# Side-chain swaps in a minibinder against HisH

The target is HisH, a subunit of bacterial imidazole glycerol phosphate synthase: MASSNVVTIVDYGMGNIGSLINMFRRIGVQSEVASDLRSIGQARKIMLPGVGAFGAAMDRIDALGLREVLRAKALEEQIPFMGICLGMQLLTRSSAESPGAKGLDLIPADTVRFPRVQGLKVPHMGWNEVSVTHPTALTTPLPPEPRFYFVHSYYVKADDPADVMLRCHYGLDFDAGLHRGNIYGAQFHPEKSHKFGMALLKGFAEVPC

The starting design is a 77-residue minibinder: MNINLKELELVKVFPTSSDEAFAGFTVKQILSLLDDDDPDSALVVFDYDPKTGKTYQVFFLYDRKKGELKIYRRVIN

The two are predicted to dock like this:
């Protein structure tokens, strides 16, 4: 791959940016951190991370003035753009976690809570298998029987099954990974998912700019 | 991450076995997202206090020597 495959990690002040930097270093991928309009505007490949509440993340993104540049990079310039964990949920229109808060609206979907049913612990926390629903640059390099680390109480429900690349079962089947054009999402934490996370992130790093 | 602890207020310390929560996260959840191989690993979230109207940036760090989760914060508004 060309040396221009630098992954820009968006730092809006939430999550564990250091863990992502360490994972990219471990797999030989250059990364950088950006938190302002100019740096994000210059990005050729974006990773949107996060942990925490949907509304708090969008409030912070709005306070930093980043909503429109992130939308432009994803939808107008169409650079490779990936959201992980909370960042995948931010790709959607809305979340039941924070009623009234509007996401980045990059993939037609909403974020909803796991049901309160007997025997189902929420959050979904731990290792779980996923199934590949169609091949993408991120799923093709996965080893067999891919497993990832999950910590989440809400999940994305995509409008169109064609936008789903990974499914997972936890009390019900849910969309664990998204793919629409240049835009990818993963509900799990690839930076905590050992060889499976490494393969997924390396696949993303190799998506052409 | 370059976190300058001198600019932050230490507000809470929990043993790693604690069942407690802070800013909507349990100690178990926080520890699962920290990198055990990086002693400077931090998990960062925001916490709104309706009593004061202040929003805090909250930093969760693991003190390996003491087996403790340390919680620092700063006001952002």
């Amino acid at each position: 791959m060309a040396s221009s495959n630098v992954v820009t990690i968006v730092d809006y002040g939430m999550g564990n940016i250091g863990s992502l930097i360490n994972m990219f270093r471990r797999i030989g991928v250059q990364s950088e951190v950006a938190s302002d309009l100019r740096s994000i505007g210059q990005a050729r490949k974006i990773m949107l991370p996060g942990v925490g509440a949907f509304g708090a993340a969008m409030d912070r993104i709005d306070a930093l003035g980043l909503r429109e540049v992130l939308r432009a990079k994803a939808l107008e310039e169409q650079i490779p753009f990936m959201g992980i964990c909370l960042g995948m949920q931010l790709l959607t229109r809305s979340s039941a976690e924070s009623p009234g808060a509007k996401g980045l609206d990059l993939i037609p979907a909403d974020t909803v809570r796991f049901p309160r049913v007997q025997g189902l612990k929420v959050p979904h926390m731990g290792w779980n298998e996923v199934s590949v629903t169609h091949p993408t640059a991120l799923t093709t390099p996965l080893p067999p029987e891919p497993r990832f680390y999950f910590v989440h109480s809400y999940y994305v429900k995509a409008d169109d099954p064609a936008d789903v690349m990974l499914r997972c079962h936890y009390g019900l089947d849910f969309d664990a990974g998204l793919h629409r054009g240049n835009i990818y999402g993963a509900q799990f934490h690839p930076e905590k998912s050992h060889k499976f996370g490494m393969a997924l992130l390396k696949g993303f790093a190799e998506v052409p700019c | 991450m370059n976190i300058n602890l001198k600019e932050l207020e230490l507000v809470k310390v929990f043993p790693t076995s604690s069942d407690e929560a802070f800013a909507g996260f349990t100690v178990k959840q926080i520890l699962s997202l920290l990198d055990d191989d990086d002693p400077d690993s931090a998990l960062v979230v925001f916490d709104y206090d309706p009593k004061t109207g202040k929003t805090y940036q909250v930093f969760f760090l693991y003190d390996r020597k003491k087996g403790e989760l340390k919680i620092y914060r700063r006001v952002i508004n």

The site on HisH takes in a glycine-rich loop from Asp11 to Asn16, the helix that follows, and a patch around Val51, Met125, Tyr149 and His189. The binder meets it mainly with its first helix, its second strand and the loop between them. Every structure and outcome here is a computed view of the interface, with no laboratory measurement behind it.

Each candidate makes one swap in the binder and is compared with the current lead, initially the starting design.

## Serine 32 to threonine

Against the current lead, serine 32 to threonine is predicted to bind less well, and is dropped. Ser32, in the first helix, hydrogen bonds to and rests against the target's Tyr149. Threonine keeps both contacts and adds the target's Met125 and a backbone hydrogen bond to Lys192. These gains don't explain the setback, though a β-branched residue may suit the helix less.

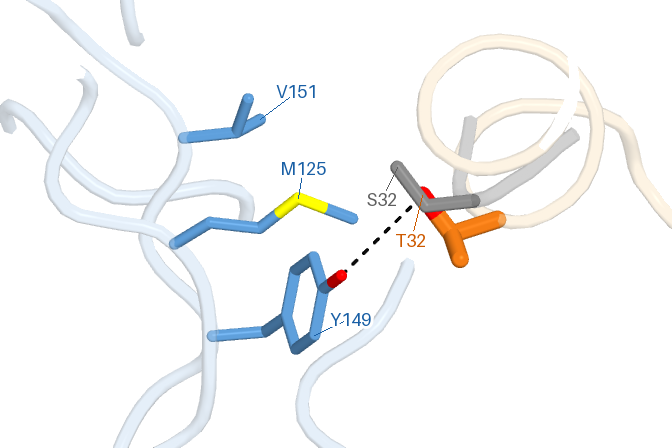
Serine 32 to threonine beside the target's Met125, Tyr149 and Val151, with the old side chain gray, the new one orange and target residues blue. Here and below, any dashes link polar atoms that lie close in one sampled model; the discussion ignores those that don't recur across predictions.

## Leucine 34 to tryptophan

Relative to the lead, leucine 34 to tryptophan makes a far poorer predicted binder. Leu34, just past the helix, makes a backbone hydrogen bond with the target's Lys192. The variant has no reliable docked position, perhaps because the bulky indole disturbs this loop.

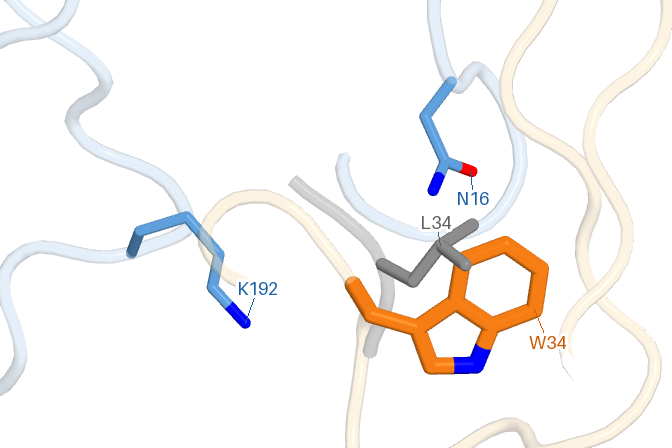
Leucine 34 to tryptophan near the target's Asn16 and Lys192.

## Alanine 42 to isoleucine

Predicted binding improves with alanine 42 to isoleucine, and this candidate becomes the lead. Ala42, in the loop before the second strand, has a backbone hydrogen bond to the target's Asn16, whereas Ile42 only grazes Gly15 and Asn16. Elsewhere, the binder's Asp35 gains a salt bridge to the target's Arg26, so the benefit may come indirectly, from the loop settling differently.

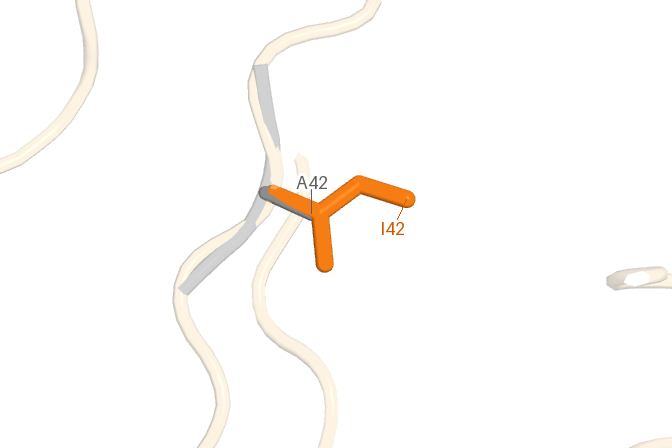
Alanine 42 to isoleucine, with no target residue near enough to draw.

## Valine 44 to tryptophan

The valine 44 to tryptophan variant is expected to bind far less tightly than the lead. Val44, in the second strand, pairs backbone to backbone with the target's Gly15, and with tryptophan no dependable complex emerges. Such pairing brings the chains close, probably too close for an indole.

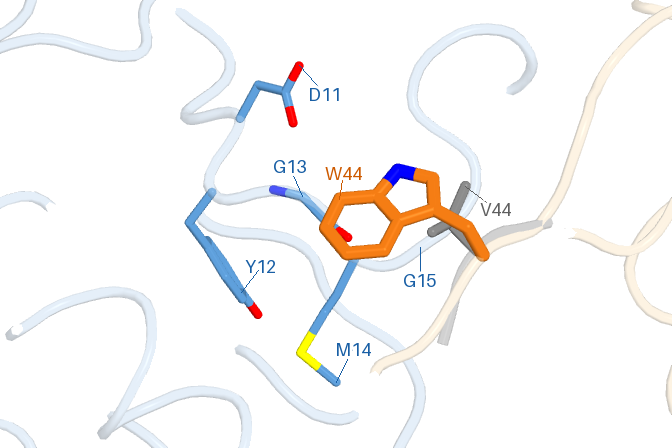
Valine 44 to tryptophan, overlaid on the earlier design's pose, by the target's Asp11 to Gly15.

## Leucine 43 to serine

Leucine 43 to serine comes out far worse than the lead in the prediction. Leu43, on the same strand, lies against the target's Gly15 and Val51, while the serine variant cannot be placed with confidence. A short polar side chain presumably leaves that nonpolar surface uncovered.

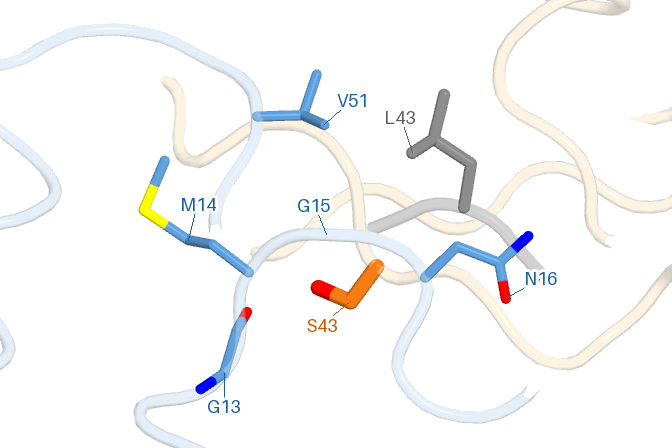
Leucine 43 to serine, overlaid on the earlier design's pose, by the target's Gly15, Asn16 and Val51.

## Leucine 43 to lysine

Compared with the lead, leucine 43 to lysine gives a much poorer modelled binder, again without a settled pose. Lysine has the length to reach the target's Gly15 and Val51, but it lacks leucine's branching and would probably bury a charge there.

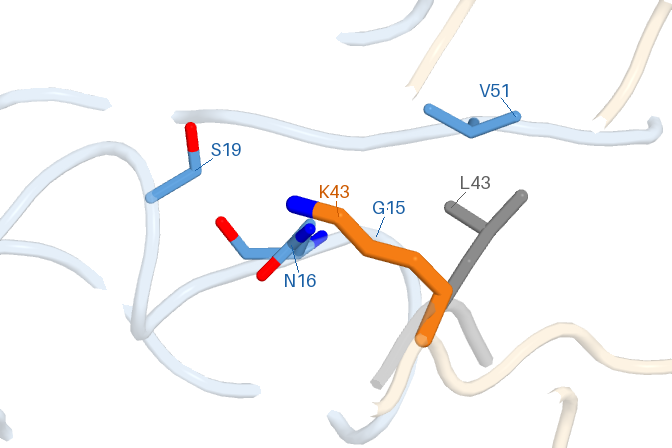
Leucine 43 to lysine, overlaid on the earlier design's pose, by the target's Gly15, Asn16, Ser19 and Val51.

## Phenylalanine 46 to glutamine

Computed binding is impaired by phenylalanine 46 to glutamine, so the lead stands. Farther along the strand, Phe46 leans on the target's Met14, Ala56 and Arg60. Glutamine touches the same residues, but the binder's Gln57 loses its hydrogen bond to the backbone of the target's Gly13. An amide likely fills this spot less well than a broad nonpolar ring.

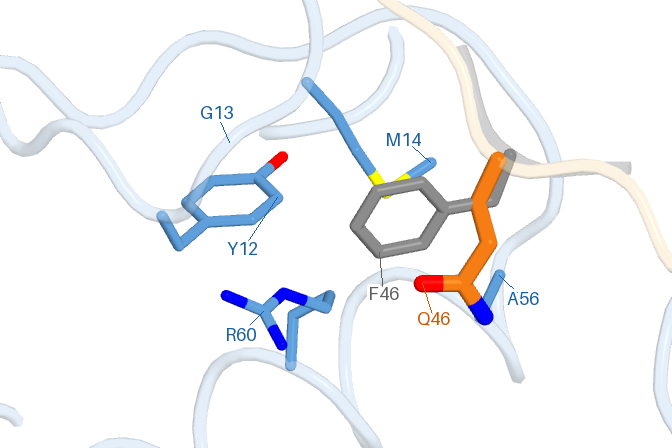
Phenylalanine 46 to glutamine among the target's Met14, Ala56 and Arg60.

## Valine 44 to alanine

The valine 44 to alanine variant is predicted to bind more tightly and takes over as lead, with Ile42 retained. The backbone hydrogen bond to the target's Gly15 persists, so the contacts offer no direct explanation. My reading is that a lone methyl lets the strand sit more comfortably against the target's loop.

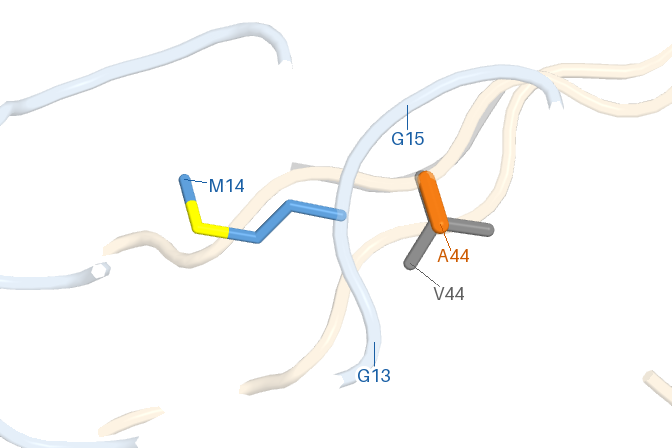
Valine 44 to alanine beside the target's Gly13, Met14 and Gly15.

## Lysine 28 to glutamate

Lysine 28 to glutamate is computed to be equivalent to the lead and is not kept. Both side chains reach from the first helix to the target's Met125. Since the charge can be reversed at no evident cost, the contact probably relies on the aliphatic stem they share.

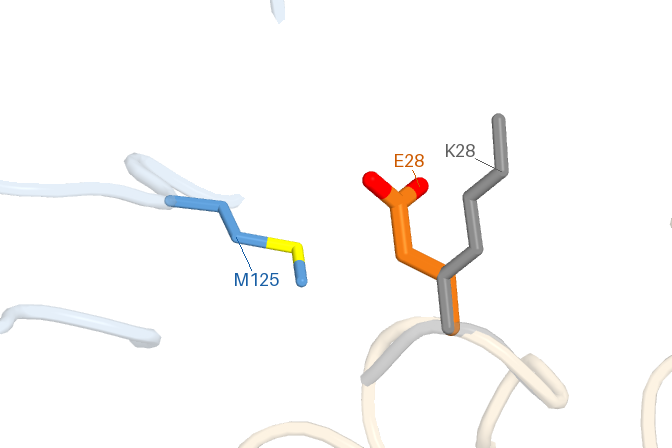
Lysine 28 to glutamate next to the target's Met125.

## Alanine 44 to leucine

Relative to the lead, alanine 44 to leucine makes a poorer predicted binder, and alanine stays. Leucine preserves the backbone bond to the target's Gly15 and adds contact with Gly13, but the binder's Phe46 comes away from the target's Ala56. Together with valine and tryptophan, this suggests that bulk here hinders the strand's seating.

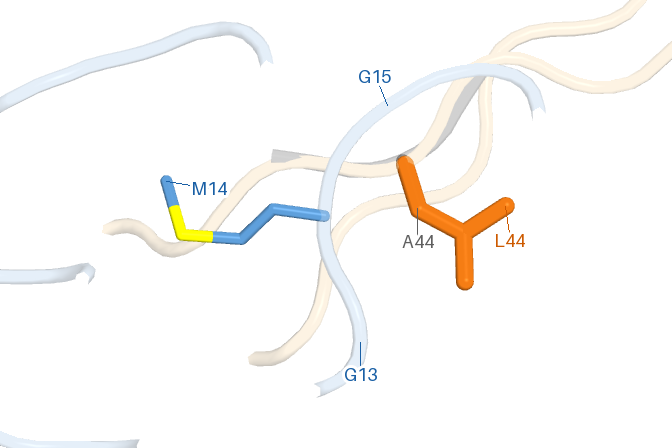
Alanine 44 to leucine beside the target's Gly13, Met14 and Gly15.

## Leucine 33 to arginine

Modelled binding is severely impaired by leucine 33 to arginine. Leu33, at the end of the first helix, nestles against the target's Val51, Val151 and His189 and makes a backbone hydrogen bond with Asn16. The arginine variant finds no convincing pose, likely because a long, charged side chain is ill suited to this largely nonpolar pocket.

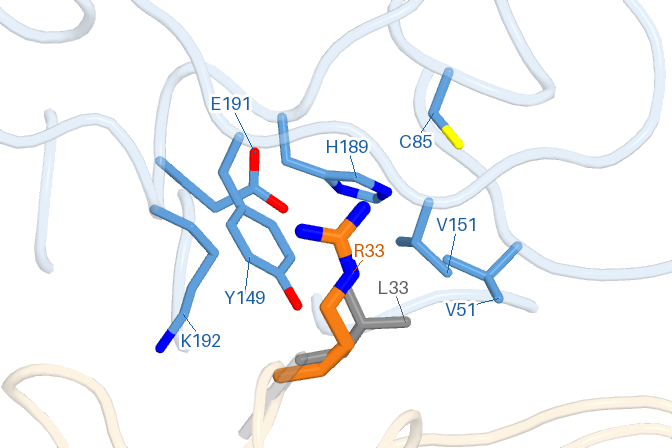
Leucine 33 to arginine, overlaid on the earlier design's pose, among target residues including Val51, Val151 and His189.

## Leucine 43 to tyrosine

The leucine 43 to tyrosine variant is expected to bind much less tightly than the lead. Leucine's fit against the target's Gly15 and Val51 gives way to an uncertain placement of the binder. With serine and lysine also rejected, the position seems to need both moderate size and nonpolar character.

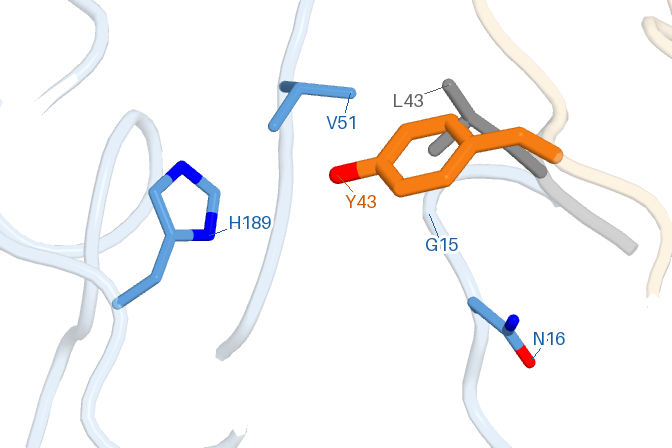
Leucine 43 to tyrosine near the target's Gly15, Asn16, Val51 and His189.

## Phenylalanine 25 to leucine

Phenylalanine 25 to leucine comes out level with the lead in predicted binding, so phenylalanine stays. From the loop before the helix, Phe25 covers the target's Val51 and Gly52, whereas leucine only brushes Val51. The binder's Gln29 picks up the target's Pro123 while Phe46 loses Ala56, and these shifts may roughly cancel.

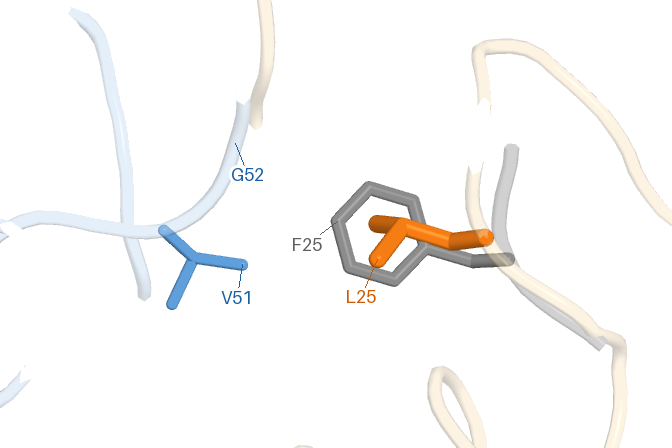
Phenylalanine 25 to leucine by the target's Val51 and Gly52.

## Isoleucine 42 to phenylalanine

Isoleucine 42 to phenylalanine gives an equivalent modelled binder, and the lead keeps isoleucine. In place of isoleucine's glancing contacts, Phe42 restores the backbone hydrogen bond to the target's Asn16, but the binder's Phe46 slips off the target's Ala56. Both large residues do comparably well with little side-chain contact, which hints at a role in shaping the binder's loop.

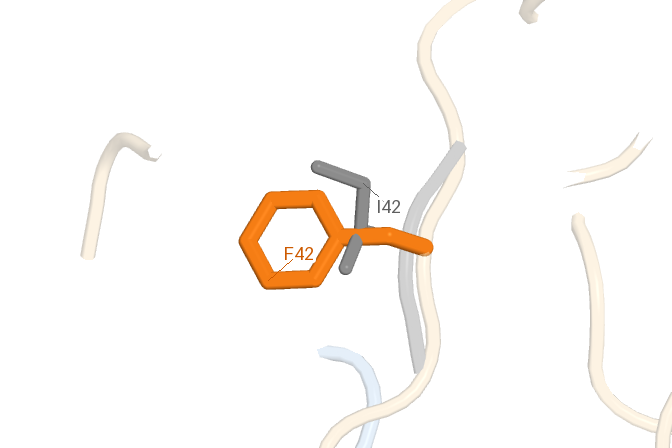
Isoleucine 42 to phenylalanine, with no target residue close enough to show.

## Glutamine 29 to methionine

Predicted binding is essentially unchanged by glutamine 29 to methionine, which is set aside. Gln29, in the first helix, rests on the target's Met125, and methionine extends the contact to Pro123 and Val151. A flexible nonpolar chain ought to suit those neighbors, yet the wider contact brings no clear advantage.

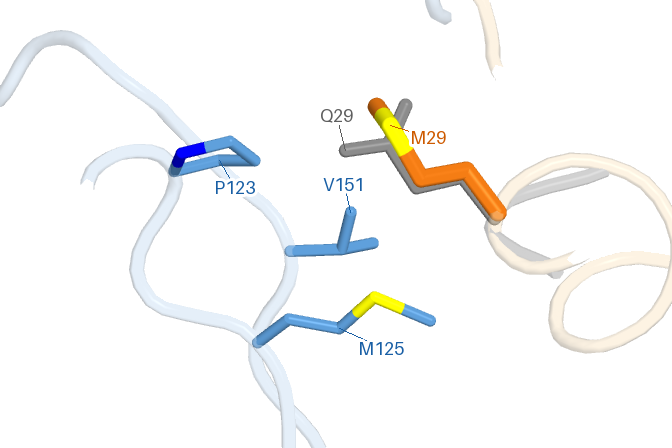
Glutamine 29 to methionine among the target's Pro123, Met125 and Val151.

## Phenylalanine 46 to arginine

The phenylalanine 46 to arginine variant is predicted to bind far less tightly than the lead, which stays as it is. Phe46 now lies across the target's Gly13, Met14, Ala56 and Arg60, whereas the variant has no trustworthy pose. Like glutamine, arginine gives up the nonpolar ring, and it probably adds repulsion from the target's Arg60.

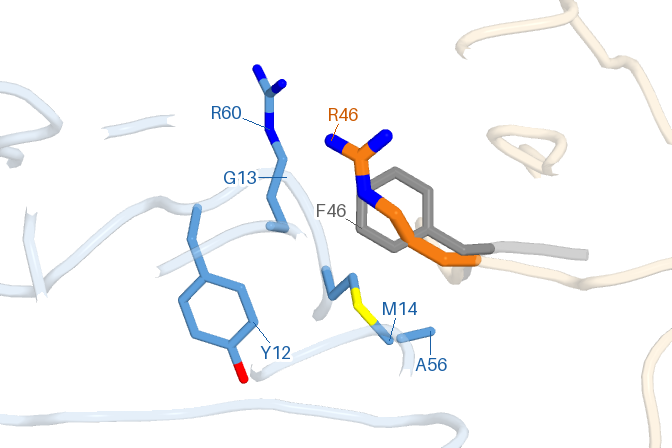
Phenylalanine 46 to arginine near the target's Gly13, Met14, Ala56 and Arg60.

## What HisH asks of a binder

The best design carries alanine 42 to isoleucine and valine 44 to alanine. It is predicted to bind far better than the start, with a confidently modelled interface: MNINLKELELVKVFPTSSDEAFAGFTVKQILSLLDDDDPDSILAVFDYDPKTGKTYQVFFLYDRKKGELKIYRRVIN

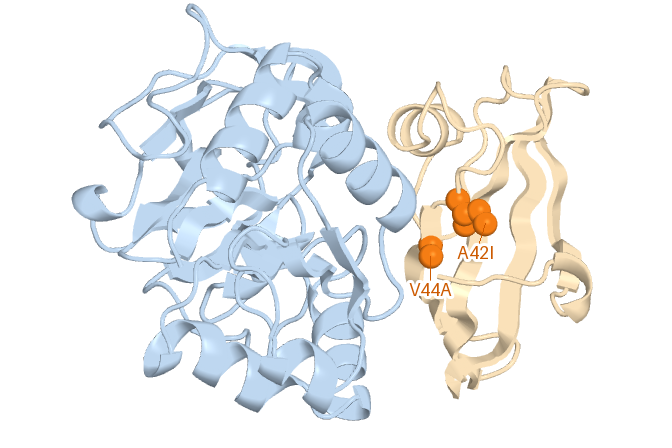
The final complex, with the target pale blue, the binder pale orange and the side chains changed from the start as orange spheres.

The predictions favor a binder anchored by nonpolar side chains: Leu33 in the pocket formed by the target's Val51, Val151 and His189, Leu43 against Gly15 and Val51, and Phe46 over Met14, Ala56 and Arg60. They favor a small residue at binder position 44, where the backbone pairs with the target's Gly15, and a larger hydrophobic one at 42.

Around this core, the binder's Ser32 hydrogen bonds to the target's Tyr149, and Asp35, Asp37 and Asp38 form an acidic loop facing the target's Asn22 and Arg26, though no swap tests those aspartates. Binder positions 25, 28 and 29 each tolerate the one alternative tried.

The predictions argue against threonine at 32, tryptophan at 34, bulk at 44, and polar or charged replacements at 33, 43 and 46.